# Mutating an antibody Fv against a DUF4440 protein

The target is a DUF4440 domain-containing protein from Gammaproteobacteria.

Target sequence: MKISSNLSLMRKEWCNAFYTLNIEQLDYLEADWFFSTNGIKFMYKKNQLHKLSVLRGQDASAFSQHKRTESNVEVRELGNLAAVSGVAFIVTPQGSKQINFVESWIKINDSWKLQFQSFEGEG

Starting Fv, numbered sequentially along each chain: VH: QVQLVQSGAEVKKPGASVKVSCKAFGYKFTSRNIHWVRQAPGQGLEWVGWIDTGSGETNYAQKFQGRVTMTRDTSISTAYMELSRLRSDDTAVYYCARLALLDPYHPGFGYWGQGTMVTVSS VL: DIQMTQSPSSVSASVGDRVTIACRASQSIDDELNWYQQRPGKAPQLLIYAADYLVSGVPSRFSGSGSGTDFTLTINSLQPEDFATYYCQQVYDIPTTFGGGTKLEIK

The two are predicted to dock like this:
């Protein structure tokens, strides 16, 4: 299945915004009800953006040595909904980790918004 | 493994300046801010400020604005904190520290230097 | 700035006791509170983050609780190595601020 070029772009933009602590762009790309979870903890959009804003004020380059690559990416798009699953490989100077992820996107007014992320691994 | 190693103890007179160093090991020095935190004898911890070791940008707590200068030398992976016009109530252990990112991205001072005692006495 | 008030300023207890230390923020900080342990002559060590999560390697006799303005650190079955001063820290807003500390003395 061929990934939508618009969705693929939005996914890249979200990752870039996250790893550069671009809070304003994250706010735009995330649905108002956005959350992330590892199955035990939930972090809702307001709390996520607040935590990232404080981190930016303490160390704006905190993620500058993080490199993310993805493998086994599968996209299921139906109308205005998409689910994306895969494996993220995050490399830092202190080591690497492998994270299984699932994320959900919704198209609102012709713009893809991230609804939630579920992941396995420690961040 | 991340390690921060500080310069040795200093004894100063009121009105003098002191410059404390913090050498970083085990990570790319320019990729992370260095924070400074002090502790007067028998007192709690007090944040002094940070330096962005890449750009040289600084952010000082209001109490220290005008008396503290933070710098770095990227060629030797070393941050510096200079405090001028010293007073007896500046007597403290001065720590350098770096944030660790805790799950999922909660900040905390996970890496500390061993501390530098600065004594200001007449 | 957000002020952090710790109580008590010191406590004496025996090995095996349960000790509770309180930290109060001057405004809501959600769960954005860290606890540090500082043994005499050493730098602080991060013990608990996000109010109630233990840093890897911290003994399970330590626990944290609270949200909003009121937080506690509890040590169950106090051990001799727990003689230290404990500090809370808010990371909700800039500048980050610390409590005044609680010195734990072992009888």
């Amino acid at each position: 299945m061929k990934i939508s070029s618009n969705l693929s772009l939005m996914r890249k933009e979200w990752c870039n915004a996250f790893y550069t602590l671009n809070i304003e762009q994250l706010d735009y790309l995330e649905a108002d009800w956005f959350f992330s979870t590892n199955g035990i903890k939930f972090m809702y959009k307001k709390n996520q953006l607040h935590k990232l804003s404080v981190l930016r004020g303490q160390d704006a380059s905190a993620f500058s040595q993080h490199k993310r690559t993805e493998s086994n990416v599968e996209v299921r798009e139906l109308g205005n909904l998409a689910a994306v699953s895969g494996v993220a490989f995050i490399v830092t100077p202190q080591g690497s980790k492998q994270i299984n992820f699932v994320e959900s996107w919704i198209k609102i007014n012709d713009s893809w918004k991230l609804q939630f992320q579920s992941f396995e691994g420690e961040g | 493994q991340v390690q921060l190693v500080q310069s040795g103890a200093e004894v100063k007179k009121p009105g003098a300046s002191v410059k404390v160093s913090c050498k970083a090991f085990g990570y790319k020095f320019t990729s992370r801010n260095i924070h400074w935190v002090r502790q007067a004898p028998g007192q709690g911890l007090e944040w002094v400020g940070w330096i962005d070791t890449g750009s040289g940008e600084t952010n000082y707590a209001q109490k220290f604005q005008g008396r503290v200068t933070m710098t770095r030398d990227t060629s030797i992976s070393t941050a510096y904190m200079e405090l001028s016009r010293l007073r007896s109530d500046d007597t403290a252990v001065y720590y350098c520290a770096r944030l660790a990112l805790l799950d999922p991205y909660h900040p905390g001072f996970g890496y500390w230097g061993q501390g530098t005692m600065v004594t200001v006495s007449s | 700035d957000i002020q952090m008030t710790q109580s008590p300023s010191s406590v004496s207890a025996s090995v095996g006791d349960r000790v509770t230390i309180a930290c109060r923020a001057s405004q809501s900080i959600d769960d954005e509170l860290n606890w540090y342990q500082q043994r005499p002559g050493k730098a602080p060590q991060l013990l608990i983050y996000a109010a109630d999560y233990l840093v890897s390697g911290v003994p399970s006799r330590f626990s944290g609780s609270g949200s909003g303005t009121d937080f506690t650190l509890t040590i169950n079955s106090l051990q001799p190595e727990d003689f230290a001063t404990y500090y809370c820290q808010q990371v909700y807003d800039i500048p980050t601020t610390f409590g005044g500390g609680t010195k734990l003395e072992i009888k």

Every structure and binding outcome here is predicted by computation, and none is measured.

## Step 1: Heavy S31K

Modelling heavy S31K suggests essentially unchanged binding to the target. Serine and lysine at this CDR-H1 position both rest against target Q65, and the added charge finds no partner. The starting design remains the current lead.

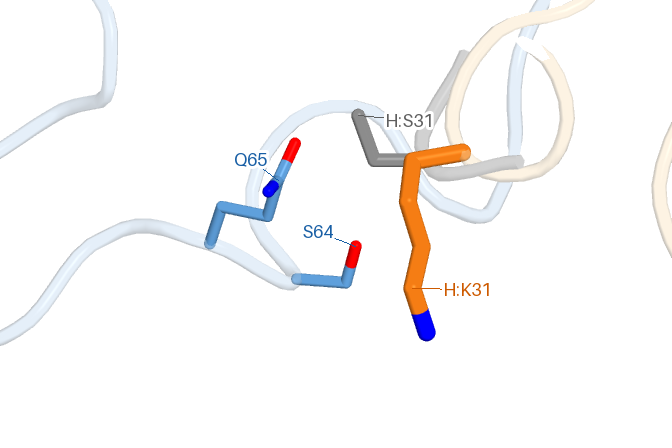
Heavy S31K beside target S64 and Q65, with the old side chain in gray, the new one in orange and target residues in blue. Here and below, any dashes link polar atoms that lie close in one sampled model; a bond that most other predictions lack is treated as absent in the text.

## Step 2: Heavy R32Y and heavy L99D

Built from the current lead, the variant with heavy R32Y and L99D is predicted to be a far weaker binder. In the lead, R32 in CDR-H1 forms a salt bridge with target D59 and touches A62, while L99 in CDR-H3 lies against target Q58.

The variant cannot be placed reliably, so its contacts are unknown. Losing the salt bridge and putting a carboxylate in a leucine's place could each be costly, but their effects cannot be separated. Neither mutation is kept.

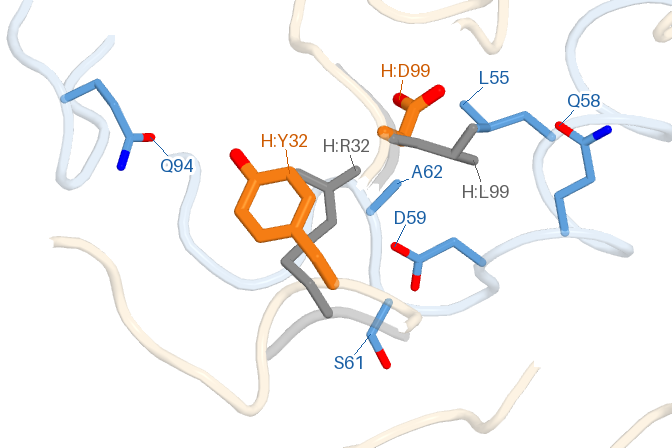
Heavy R32Y and L99D superimposed on the earlier design's pose, near target L55, Q58, D59 and A62.

## Step 3: Heavy N33Y

Next to the current lead, the heavy N33Y variant is expected to bind about equally well. N33, in CDR-H1, makes two hydrogen bonds: one to the backbone of target Q58, and one from its own backbone to target D59.

Tyrosine keeps the D59 bond, trades the other for a bond to the target A60 backbone, and lies along Q58 to A60. Heavy R32 and W50 lose their packing against target D59 and Q58, respectively. Gains and losses seem to cancel, and asparagine stays.

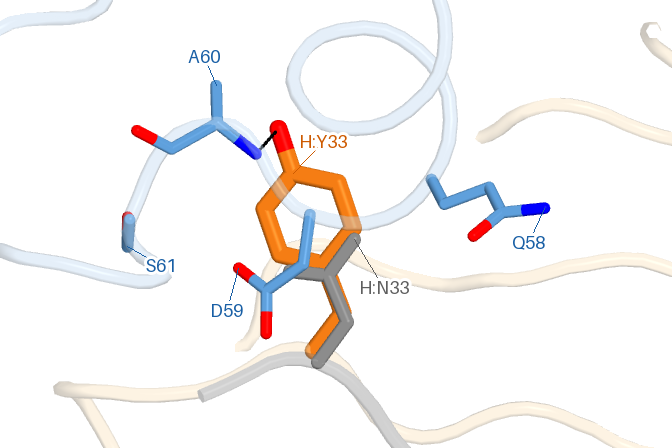
Heavy N33Y with target Q58, D59, A60 and S61.

## Step 4: Heavy K28I and light Y53E

Modelling heavy K28I together with light Y53E suggests better binding. Heavy position 28, in CDR-H1, only grazes target Q65 as either residue. In CDR-L2, light Y53 leans on target K41, and glutamate turns that contact into a salt bridge.

The charge pair is the more obvious explanation, but neither mutation is tested alone, so the gain belongs to the two together. Both enter the current lead.

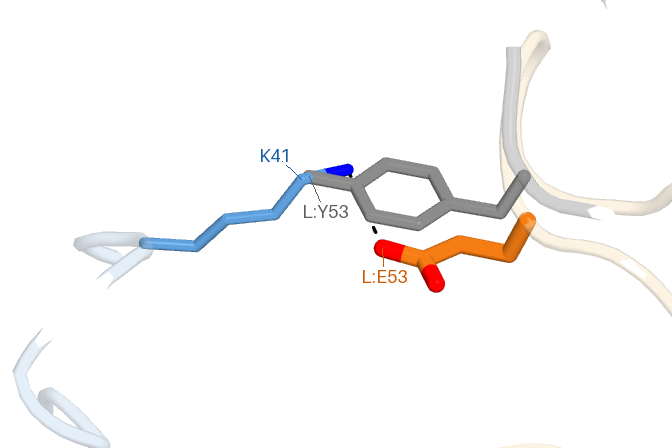
Light Y53E beside target K41.

## Step 5: Heavy N33D

The heavy N33D variant, made from the current lead, is computed to be much the weaker binder. It yields no dependable model of the complex to compare with asparagine's two hydrogen bonds. Aspartate has nearly the same shape, but its side chain cannot donate a hydrogen bond to a backbone carbonyl, and it would bring negative charge close to target D59. Either could explain the loss, and N33 is retained.

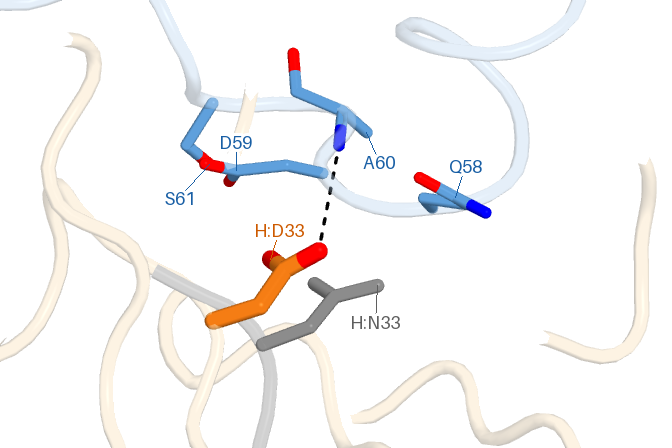
Heavy N33D with target Q58, D59, A60 and S61.

## Step 6: Light Y92W

Compared with the current lead, the light Y92W variant is predicted to bind better. Tyrosine at this CDR-L3 position sits against target H50 and hydrogen-bonds to it through the antibody backbone. Tryptophan preserves both interactions and also reaches target K51.

Elsewhere, light D30 gains a salt bridge to K51, and heavy W50 settles against target G57. The larger ring probably helps by covering more of this target helix. W92 is carried forward.

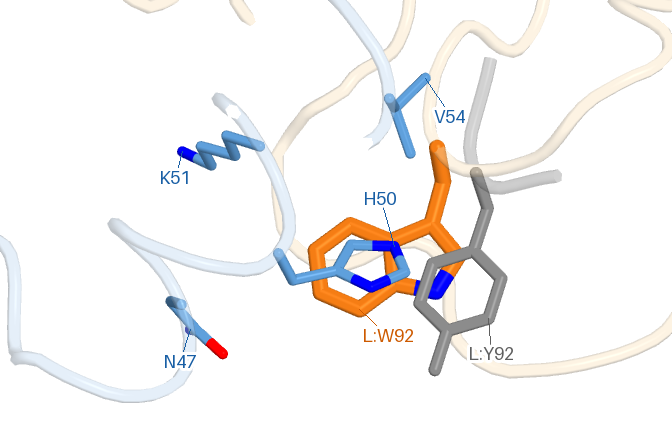
Light Y92W with target N47, H50, K51 and V54.

## Step 7: Light T96Y

The prediction for light T96Y points to poorer binding. Threonine, in CDR-L3, scarcely reaches target Q58, whereas tyrosine presses against both V54 and Q58. Light W92 picks up target N47, but heavy P107 loses its contact with target L55.

Target Q58 is already held by the heavy chain, so extra bulk here may disturb an existing fit. The lead keeps T96.

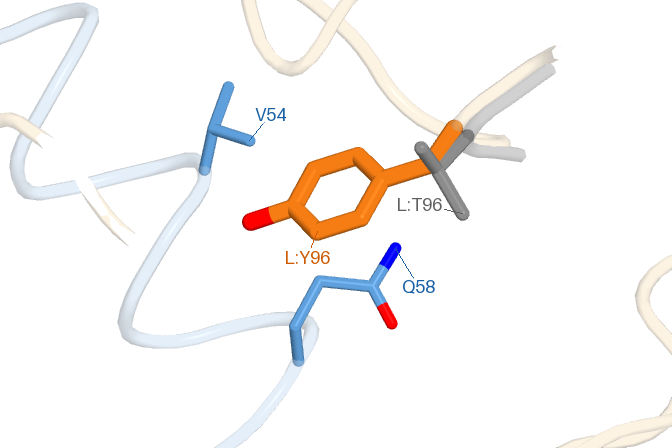
Light T96Y beside target V54 and Q58.

## Step 8: Heavy N33I and heavy Y111Q

Adding heavy N33I and Y111Q to the current lead gives a far weaker predicted binder. Isoleucine touches target Q58 and D59 but makes neither of asparagine's hydrogen bonds. Heavy H35 also loses its bond to the Q58 backbone, and heavy S31 leaves target Q65. In CDR-H3, Y111 only brushes target Q94, and glutamine has no consistent contact.

The missing hydrogen bonds look the likelier cause, although Y111Q may contribute. Both mutations are dropped.

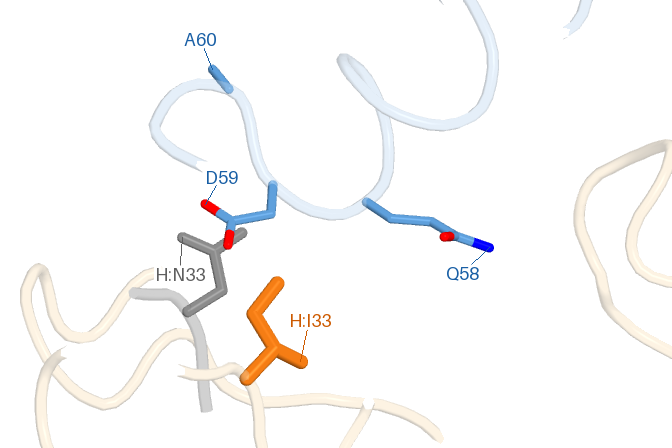
Heavy N33I with target Q58, D59 and A60.

## Step 9: Heavy N33K

Next to the current lead, the heavy N33K variant is expected to bind far worse. Lysine contacts target Q58 and still hydrogen-bonds to its backbone, but the bond and packing with D59 are gone. Heavy H35 lets go of Q58, and heavy S31 of Q65.

A donor for the Q58 backbone is apparently not enough if the surrounding contacts give way. N33 stays.

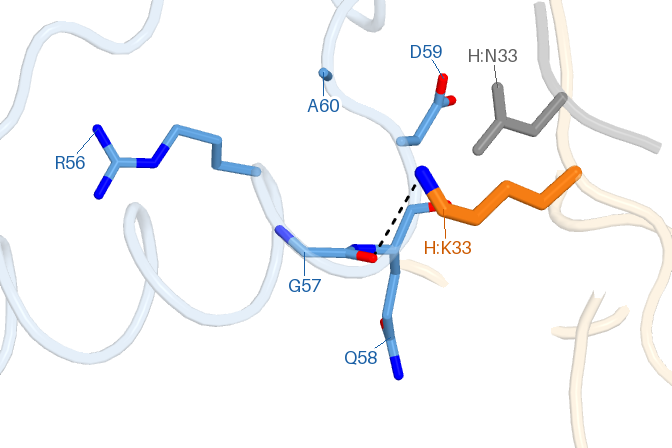
Heavy N33K alongside target R56, G57, Q58, D59 and A60.

## Step 10: Light V91M

Modelling light V91M suggests better binding. Valine at this CDR-L3 position has only marginal contact with target V54, and methionine merely skims V54 and Q58. The neighbouring light W92 gains contact with target N47.

Methionine may help seat the loop, but the contacts do not really explain the gain, since the same N47 contact also appears with T96Y. M91 joins the current lead.

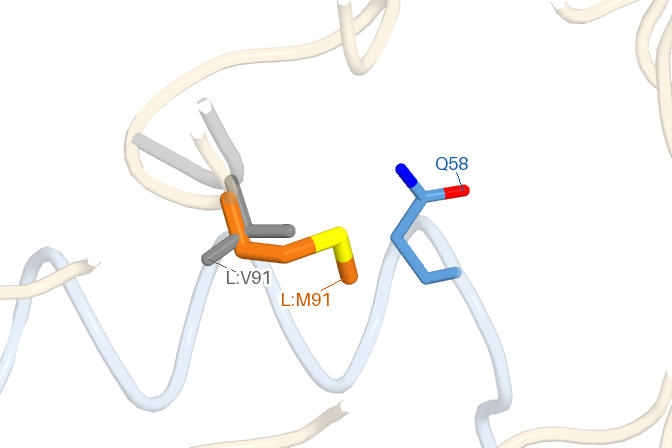
Light V91M near target Q58.

## Step 11: Heavy S31D

Built from the current lead, the heavy S31D variant is predicted to be neither appreciably stronger nor weaker. Aspartate keeps serine's contact with target Q65 and adds a hydrogen bond to it. That bond may only repay the cost of taking water from the carboxylate. With lysine also neutral, the position looks tolerant, and serine is left in place.

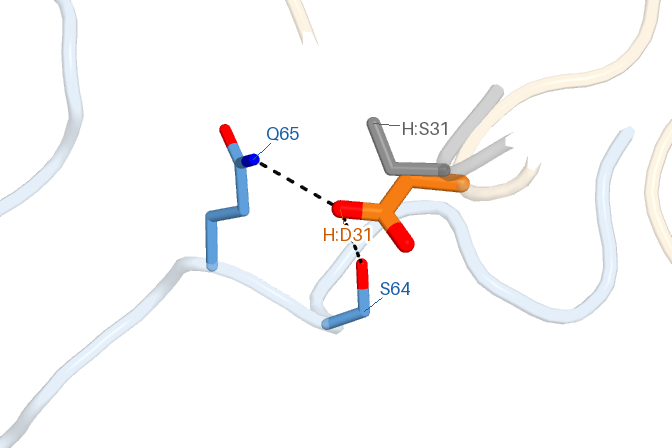
Heavy S31D beside target S64 and Q65.

## Step 12: Heavy Y105R and light M91L

Against the current lead, the variant with heavy Y105R and light M91L is computed to bind far worse. Y105, in CDR-H3, nestles among target F18, M43, Q48, K51 and L52 and hydrogen-bonds to Q48. Arginine retains only M43 and finds a hydrogen bond to target S36.

Leucine at light 91 grazes target V54 but no longer Q58. Light D93 loses its hydrogen bond to target H50, and light I94 its contact with Q58. Replacing a ring with a charge in a largely hydrophobic site is a plausible cause, but the light-chain mutation could share the blame. Neither is kept.

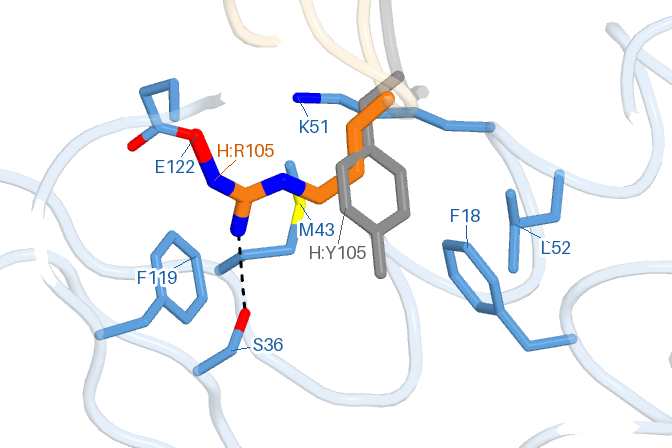
Heavy Y105R with target residues including F18, S36, M43, K51 and L52.

## Step 13: Heavy N33L

The prediction for heavy N33L indicates much poorer binding. Like isoleucine, leucine lies against target Q58 and D59 without either hydrogen bond. Heavy L99 gains contact with those two residues, while heavy W50 loses its packing against Q58.

This time there is no second mutation, which strengthens the inference that nonpolar contact cannot replace hydrogen bonding here. The current lead is unchanged.

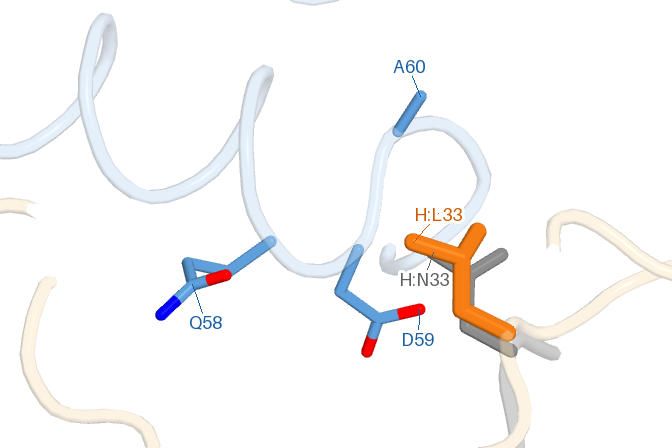
Heavy N33L with target Q58, D59 and A60.

## Step 14: Light T96K

The light T96K variant, derived from the current lead, is predicted to be by far the weaker binder. Where threonine hardly meets target Q58, lysine lies against it and forms a hydrogen bond, so the contacts alone do not account for the loss.

As with tyrosine, a larger side chain may crowd the site, and lysine may pay a further price for partly burying its charge. T96 remains.

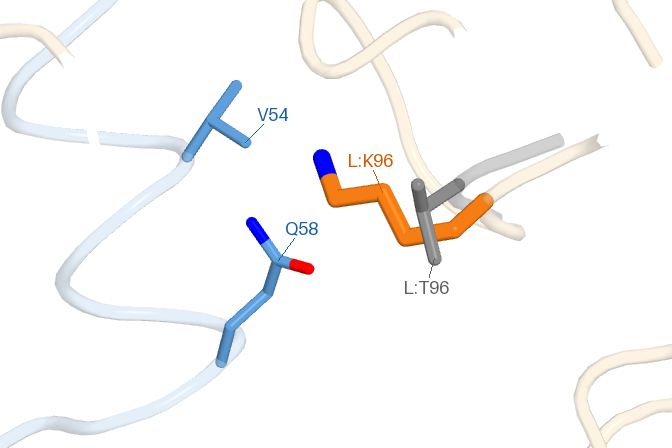
Light T96K beside target V54 and Q58.

## Step 15: Heavy Y105H

Next to the current lead, the heavy Y105H variant is expected to bind about as well. Histidine maintains tyrosine's contacts with target F18, M43, K51 and L52, giving up the packing and hydrogen bond with Q48. This suggests that a ring in the site matters more than the bond to Q48. With no clear gain, tyrosine is retained.

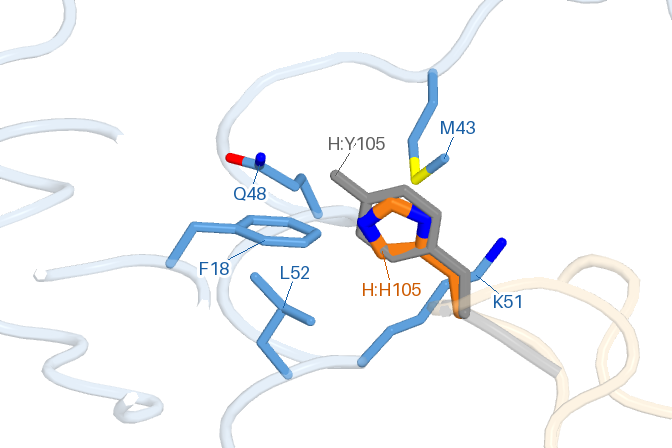
Heavy Y105H among target F18, M43, Q48, K51 and L52.

## The final design

The best design is the lead from step 10, carrying heavy K28I and light Y53E, V91M and Y92W. It is predicted to bind far better than the start, and its interface is modelled with confidence.

Final sequence: VH: QVQLVQSGAEVKKPGASVKVSCKAFGYIFTSRNIHWVRQAPGQGLEWVGWIDTGSGETNYAQKFQGRVTMTRDTSISTAYMELSRLRSDDTAVYYCARLALLDPYHPGFGYWGQGTMVTVSS VL: DIQMTQSPSSVSASVGDRVTIACRASQSIDDELNWYQQRPGKAPQLLIYAADELVSGVPSRFSGSGSGTDFTLTINSLQPEDFATYYCQQMWDIPTTFGGGTKLEIK

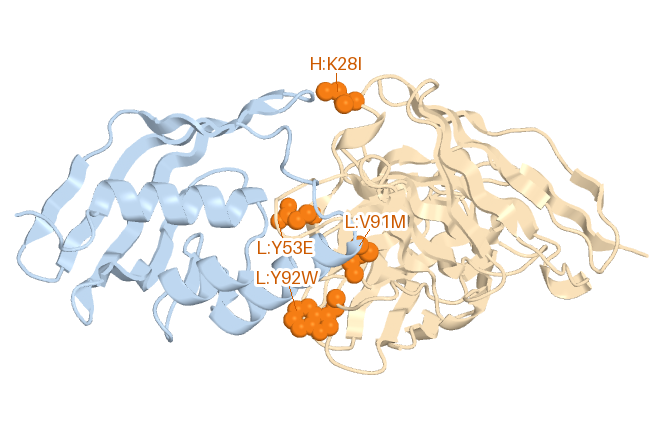
The whole final complex, with the target in pale blue, the Fv in pale orange and the side chains that differ from the start as orange spheres.

## What this target wants from a binder

Along target G57 to D59, the predictions favor well-placed polar groups. Heavy N33, H35 and W50 hydrogen-bond to the target backbone, and heavy R32 pairs with D59. Heavy 33 is particularly demanding. Asparagine and tyrosine, the two residues tolerated, both bond to the target backbone while keeping their own backbone bond to D59. Aspartate, lysine, leucine and probably isoleucine are best avoided.

Toward the target's hydrophobic surface, the models favor rings and nonpolar side chains in CDR-H3. Tyrosine or histidine at heavy 105 covers target F18, M43 and L52, while heavy L101, P104 and P107 between them cover L55, A62 and F63. Arginine at 105 is suspect, though tested only in a pair.

Opposite the target's lysines, the favored light chain is acidic. Light D30, D31 and E32 all form salt bridges with K51. Target K41 pairs with light E53 when that mutation first appears, and with the adjacent D52 in the final model.

In CDR-L3, the predictions prefer tryptophan at 92 against target N47, H50 and K51, methionine at 91, and the small threonine over tyrosine or lysine at 96. Extra contacts are no guarantee of better predicted binding: they bring nothing at heavy 31 and accompany losses at light 96.